Antibody substitutions against a Chloroflexota monooxygenase

The starting design is an antibody Fv modelled against an antibiotic biosynthesis monooxygenase from a Chloroflexota bacterium. All structures and binding effects described here are computed, and none is measured.

Target: MIIFEWSLRLAGDGEPPAAEDTGIWLQRQFAGIGWPPPRIFHSNADRDLLRVECRFEDLDSFESAWPRFESAGLGRRLGRELGLEFDDASECRQLYSTQYVRSAVDET

Starting design: VH: QVKLVESGGGVVQPGRSLRLSCEASGFSISEYWIHWVRQAPGKGLEWVAVIIQRYGLIYYADSVKGRFTISRDNSKNTVFMQMDSLRAEDTAVYYCHRGRFSKSYGDDYWGQGTLVTVSS VL: DIQMTQSPSTLSASVGDRVTITCRASQFIGNNLAWYQQKPGKAPKLLIYKNKPSHSGVPSRFSGSGSETHFTLTISSLQPDDVATYYCQEFNINSSTFGQGTKVEIK

A model of the two together, with the target as the first chain:
């Protein structure tokens, strides 16, 4: 399984986003670009940090999906469509695999 | 047509720095995974680092973290590795390697290597 | 870091012999393993990728098998051109580890 992590930090002292509305918007955007449903982390303990996790079966699935994420410009659209200003320099990405889990498909 | 050429190796004292270059031709470094792999004289292969420019990712082996830094210049189609605080155990031939593993086949293109010798 | 242990370190065999090299991972890696051949003074060459030949030019006498933590490179009939050092490699996105190598020689 491949994990893609994407994070951004709020720039300045803007009013905090409604976490529920941000989550709904992000779910719709990721579905709209054909990505797996994200896990979204935007807590009261760290209100400046928006973190997103997407899980892919393998590297090829992630790489096939990448062009639509790259072209979607979701960081800029968070600002434009939700009024959430993010520090572009804080954008962070991680990509890694977890331990491989055997599945019933391998037995057929 | 795919070619990788390393340069910048030499003899240096411990604690000094070198910058290695990997010049690519026949493909764009922005679209492929570029690794550094080293081999100490008479020893085995050791993976050192990777740049995956398309996703904005760079990873290092624990043995070089904090001392080695990958960068690139797309206009020259060249990957760089800045090696600081060099140690005797960094003495090796350094290869750059285009190696991406997909579902069906792995990439496999190597340069000729460049020798780095760290000694007093 | 994952440790990759190859066995044996040196192997001496006659032309025509079946040769087996093993590679053991310190943790589960699925099938994310490659085998390289390296001749003296040359860069390594990818031979076997996920237990399959890396390209059509790989001689049919080379085969890979295994999964999870135990992997085998087999040469069904050793030839003089196969005198080399062989490395296994586990590969991941953010890290990779080579085995220590197996030197194959002709008696």

Residues are numbered sequentially along each chain, with no antibody numbering scheme. Those marked heavy or light belong to the binder, and unmarked ones to the target. The heavy chain lies across a helical face (L59, F62, E63, W66) and the neighbouring strand (R93 to L95). The light chain meets I2 and continues along L95 and Y96 to Q99, Y100 and R102. Each step is compared with the reference, the best design up to that point.

Step 1. Heavy L57, in CDR-H2, rests against R93, Q94 and L95. Does heavy L57S do anything to binding? Prediction: Yes, it weakens it greatly. No reliable placement emerges. Serine is probably too small and polar to cover the strand as leucine does.

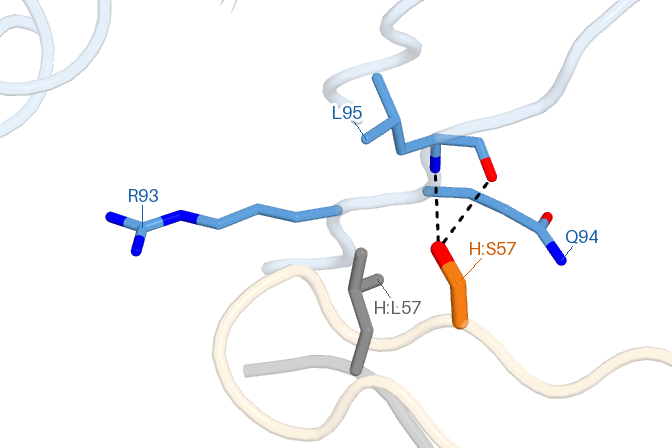
Heavy L57S near target R93, Q94 and L95, with the old side chain gray, the new one orange and target residues blue. The close-ups each come from a single predicted structure, whose polar contacts are dashed; the text goes by what most predictions agree on, which may be fewer bonds.

Step 2. Heavy W33 touches L59, heavy Y55 lies against F62, E63 and W66 and hydrogen-bonds to E63, and light N94 grazes L95 and Y96. Say we introduce heavy W33F, heavy Y55F and light N94T. Gain, loss, or no real change? Prediction: A large loss. The binding geometry becomes uncertain, and no single substitution can be blamed.

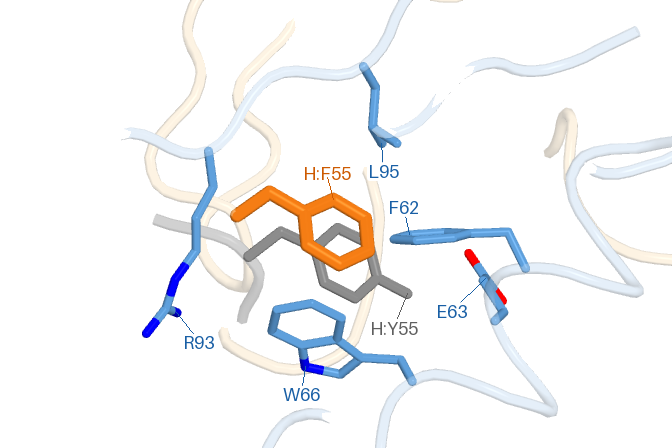
Heavy Y55F beside target F62, E63 and W66.

Step 3. Heavy Y59 hydrogen-bonds to Q94 and the L95 backbone, heavy S102 brushes D60, and light I93 sits against I2, L95 and Y96. Quick check on heavy Y59H, heavy S102Y and light I93V: gain, loss, or wash? Prediction: Loss, by a wide margin. The complex is poorly defined. Histidine and valine may fall short of the strand, or tyrosine may crowd the helix.

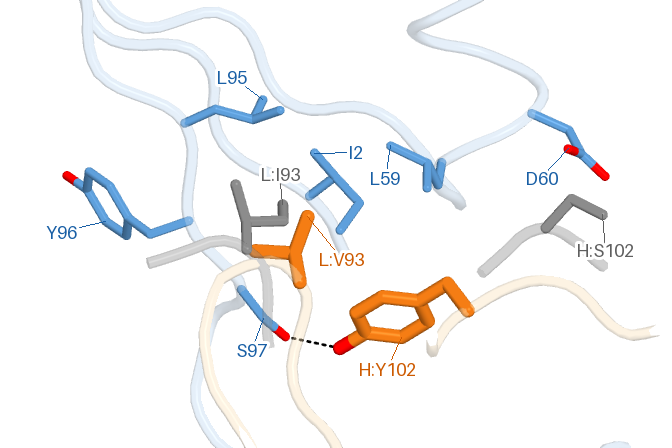
Light I93V and heavy S102Y with target I2, D60, L95 and Y96.

Step 4. Heavy W33 and heavy Y55 lie on the helical face, and heavy S102 skims D60. Does the variant with heavy W33F, heavy Y55F and heavy S102L enhance binding? Prediction: Yes, it enhances binding, and all three carry forward in the new reference. Heavy F55 gives up the hydrogen bond but adds L95 to its contacts, while heavy F33 and heavy L102 only graze L59. The E63 salt bridge passes from heavy R100 to heavy R54, and heavy Y59 gains a hydrogen bond to the R93 backbone. Step 2 shares both phenylalanines, so the difference lies in adding heavy L102, keeping light N94, or both.

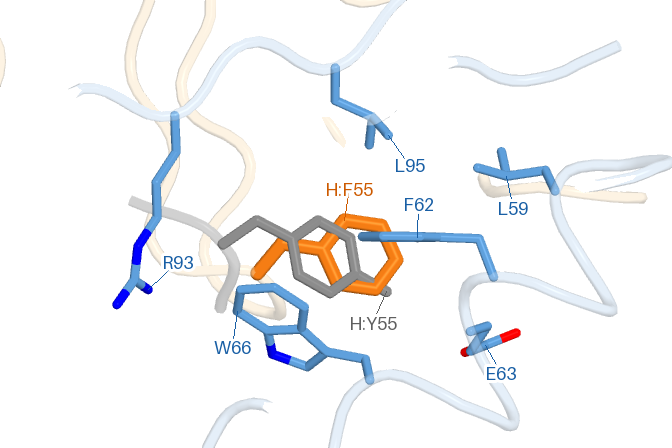
Heavy Y55F among target F62, E63, W66 and L95.

Step 5. Heavy K103, in CDR-H3, forms a salt bridge with D60. Does heavy K103V affect binding? Prediction: Yes, it weakens it sharply. The Fv finds no dependable position, probably because valine has neither the charge nor the length to pair with the acidic helix.

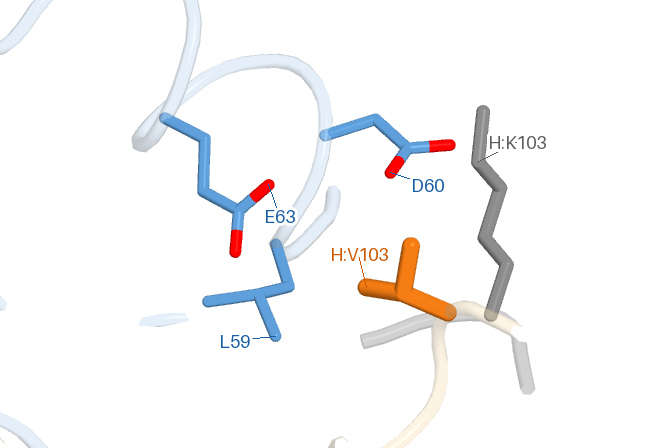
Heavy K103V near target D60 and E63.

Step 6. Heavy L102 makes only glancing contact with L59. Suppose we introduce heavy L102G: gain, loss, or no real change? Prediction: A large loss. Glycine still skims L59, but the binder shifts on the target. So faint a contact hardly explains the result; glycine may make CDR-H3 too flexible.

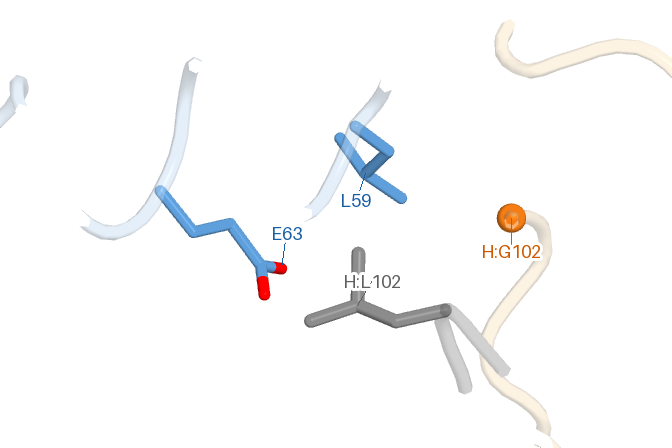
Heavy L102G near target L59 and E63.

Step 7. Heavy Y59 hydrogen-bonds to the backbone of R93 and L95 and leans on Q94. Is heavy Y59W a gain, a loss, or a wash? Prediction: A severe loss. No trustworthy arrangement remains. Tryptophan is bulkier and, like the histidine of step 3, lacks the hydroxyl that probably ties this position to the strand.

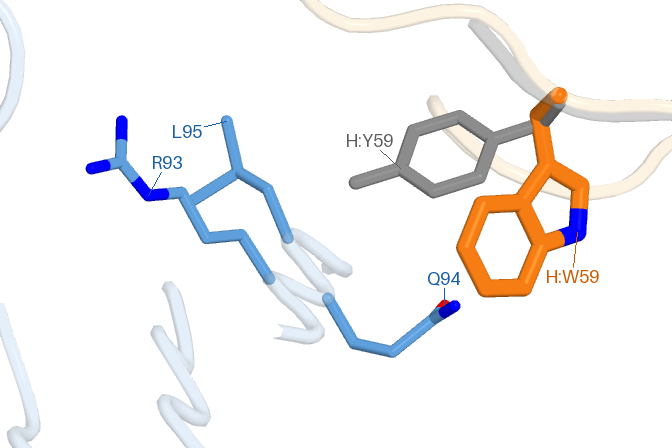
Heavy Y59W laid onto the earlier design's pose, beside target R93, Q94 and L95.

Step 8. Heavy L102 brushes L59, heavy K103 pairs with D60, and heavy D107 has no lasting target contact. Do heavy L102Q, heavy K103S and heavy D107L together enhance binding? Prediction: No, they reduce it. None of the new residues holds a contact, and light N92 no longer rests on S97. The missing salt bridge is a plausible cause, consistent with step 5, though it is not isolated here.

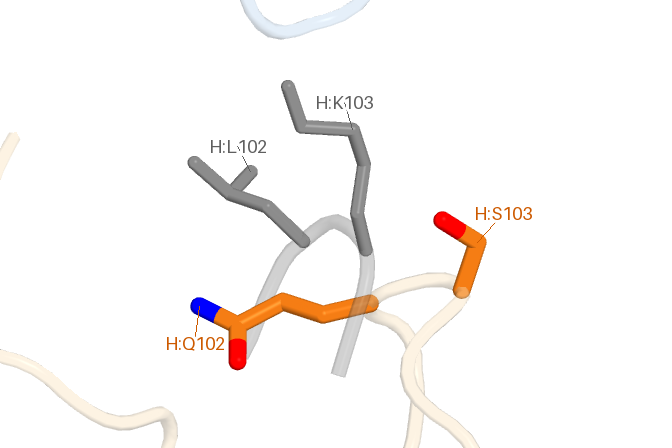
Heavy L102Q and heavy K103S, with the old binder laid onto the new pose and no target residue close enough to draw.

Step 9. Heavy L57 now rests on L95, heavy K103 pairs with D60, and light I29 grazes Q99. Do heavy L57M, heavy K103R and light I29N do anything to binding? Prediction: Not really; the set is about neutral and is not kept. Methionine reaches F4, W66 and L95, arginine touches L59 and pairs with E63, and asparagine skims S97 to Q99. Light F28 adds a backbone hydrogen bond to Y100. Preserving a nonpolar chain and a positive charge may explain the tolerance.

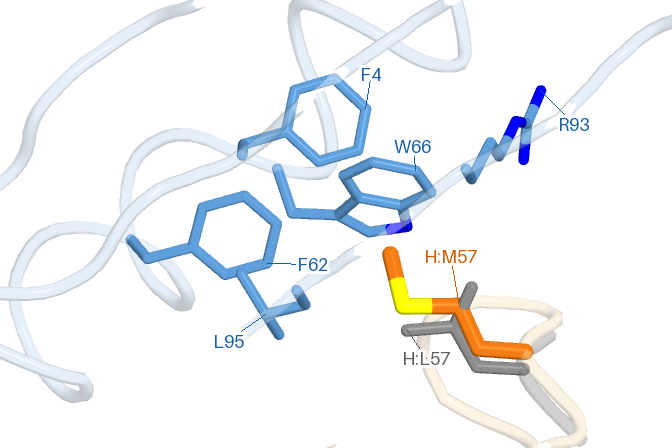
Heavy L57M among target F4, W66 and L95.

Step 10. Heavy L57 touches L95, light F28 lies against Q99 and R102, and light N31 brushes Q99. Say we make heavy L57E, light F28N and light N31D. Gain, loss, or no real change? Prediction: A large loss. The placement is unresolved. A charge beside nonpolar L95 could be costly, as could removing the light chain's aromatic ring.

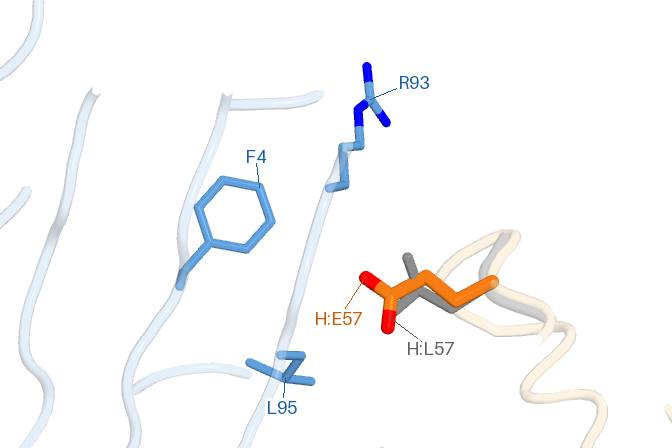
Heavy L57E laid onto the earlier design's pose, near target F4, R93 and L95.

Step 11. Heavy L57 sits against L95. Quick check on heavy L57F alone: gain, loss, or wash? Prediction: Loss, and a large one. The model settles on no convincing complex. Being hydrophobic seems insufficient here, since a rigid ring may not fit where leucine and methionine can.

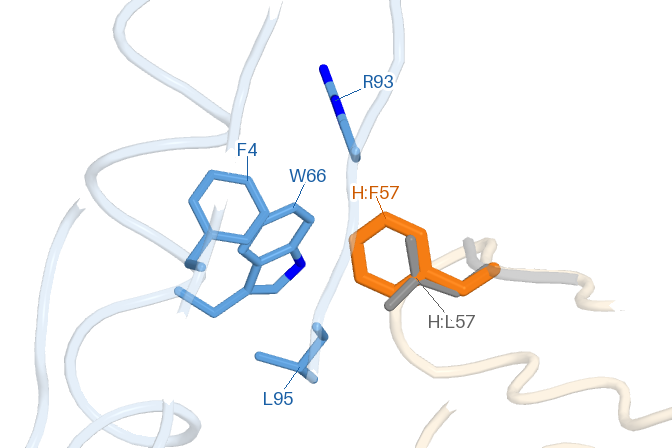
Heavy L57F laid onto the earlier design's pose, near target F4, W66 and L95.

Step 12. Heavy F55 contacts F62, E63, W66 and L95, light F28 meets Q99 and R102, and light I93 touches L95 and Y96. Does combining heavy F55L, light F28V and light I93Y enhance binding? Prediction: No, it reduces binding greatly. The docking is uncertain. Two rings leave the interface and another enters it, and any of these could spoil the fit.

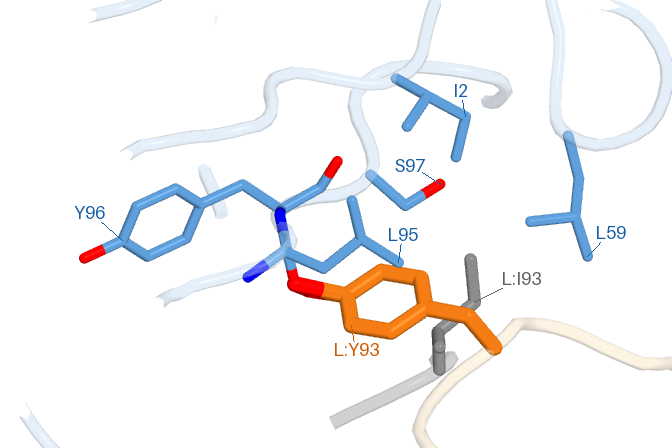
Light I93Y near target I2, L95 and Y96.

Step 13. Heavy F33 grazes L59, heavy F55 spans helix and strand, and light N31 skims Q99. Do heavy F33Y, heavy F55Y and light N31H change binding? Prediction: Yes, they weaken it greatly. No clear binding mode appears. The added hydroxyls may suit this largely nonpolar patch poorly, although the starting design accommodates heavy Y55, and the histidine could also contribute.

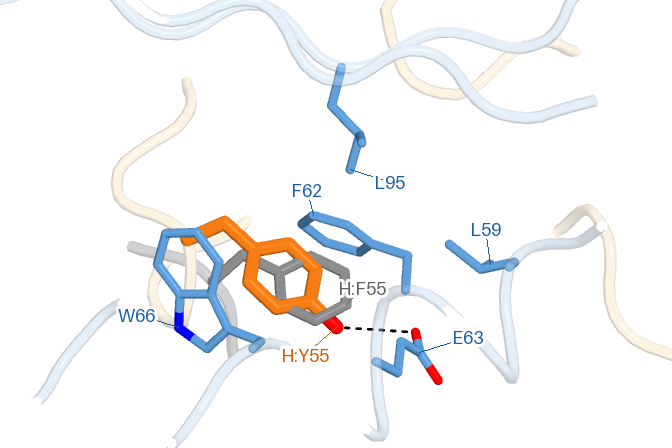
Heavy F55Y beside target F62, E63, W66 and L95.

Step 14. Heavy R54 forms a salt bridge with E63, heavy L57 touches L95, and light I93 meets L95 and Y96. Suppose we make heavy R54N, heavy L57M and light I93F. Gain, loss, or no real change? Prediction: A large loss. Methionine and phenylalanine both touch more of the target, but the binder shifts, asparagine holds no contact, and heavy F55 leaves F62, E63 and L95. New contacts elsewhere, including a hydrogen bond from light Y49 to D60, apparently fail to compensate.

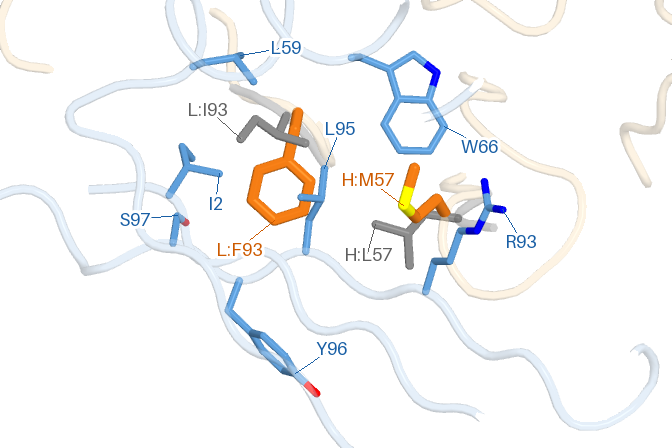
Light I93F and heavy L57M near target I2, W66, L95 and Y96, with the old binder laid onto the new pose.

Step 15. Heavy F55 lies against F62, E63, W66 and L95, heavy L102 brushes L59, and light K52 makes no consistent contact. Are heavy F55Y, heavy L102I and light K52P a gain, a loss, or a wash? Prediction: A severe loss. The complex cannot be placed reliably. Tyrosine recurs from step 13, but a branched isoleucine or a rigid proline could equally distort a loop.

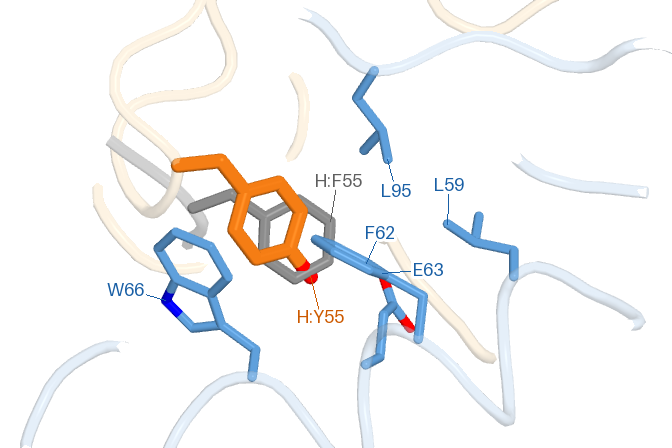
Heavy F55Y with target L59, F62, E63 and W66.

Step 16. Light N92, in CDR-L3, rests on Y96 and S97 and hydrogen-bonds to the S97 backbone. Does light N92L enhance binding? Prediction: No, it reduces binding sharply. The Fv's position becomes doubtful. Leucine is similar in size but cannot hydrogen-bond through its side chain, which suggests the amide matters.

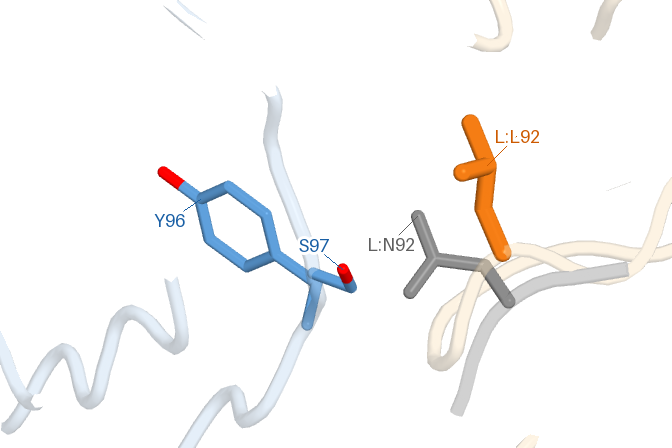
Light N92L laid onto the earlier design's pose, beside target Y96 and S97.

Step 17. Light N32, in CDR-L1, only just reaches S97 and Q99. Does light N32Q do anything to binding? Prediction: Yes, it strengthens it, and the variant becomes the reference. Glutamine hydrogen-bonds to both residues and rests against Q99, while light N31 gains its own bond to Q99. One extra methylene probably brings the amide within reach.

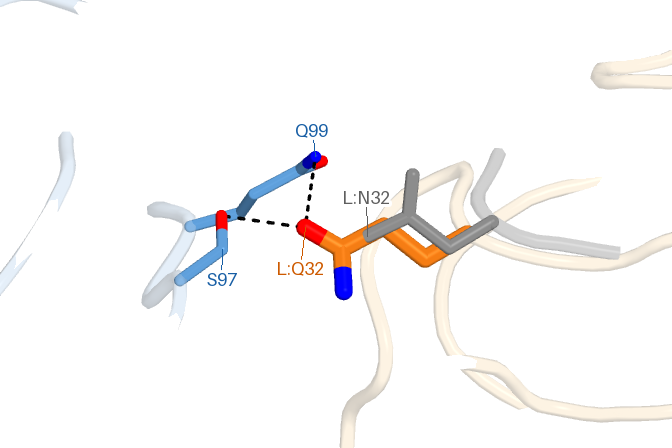
Light N32Q beside target S97 and Q99.

The best design overall carries heavy W33F, heavy Y55F, heavy S102L and light N32Q. Its predicted binding is far better than the starting design's, although its modelled interface is only moderately certain.

Final design: VH: QVKLVESGGGVVQPGRSLRLSCEASGFSISEYFIHWVRQAPGKGLEWVAVIIQRFGLIYYADSVKGRFTISRDNSKNTVFMQMDSLRAEDTAVYYCHRGRFLKSYGDDYWGQGTLVTVSS VL: DIQMTQSPSTLSASVGDRVTITCRASQFIGNQLAWYQQKPGKAPKLLIYKNKPSHSGVPSRFSGSGSETHFTLTISSLQPDDVATYYCQEFNINSSTFGQGTKVEIK

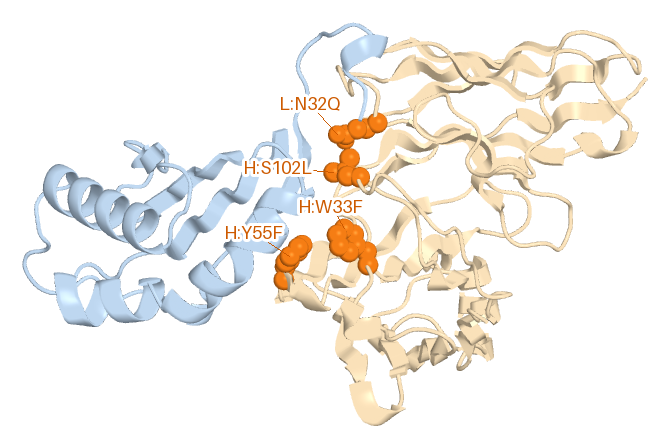
The whole final complex, with the target pale blue, the binder pale orange and side chains that differ from the start as orange spheres.

What does this target want from a binder? The predictions favor nonpolar cover where helix meets strand: phenylalanine at heavy 55 against L59, F62, E63, W66 and L95, leucine at heavy 57, and isoleucine at light 93 against L95 and Y96. They favor a long, positive side chain at heavy 103, whose lysine pairs with both D60 and E63 in the final model. Along the strand and adjoining loop, they favor hydrogen bonders of the right length: tyrosine at heavy 59, asparagine at light 92 and glutamine at light 32.

They disfavor serine or phenylalanine at heavy 57, tryptophan at heavy 59, glycine at heavy 102, valine at heavy 103 and leucine at light 92, each tested alone. The preferences at heavy 55 and light 93 are less certain, because those positions change only alongside others. Extra contacts appear to be worth little if they displace the binder from its existing anchors.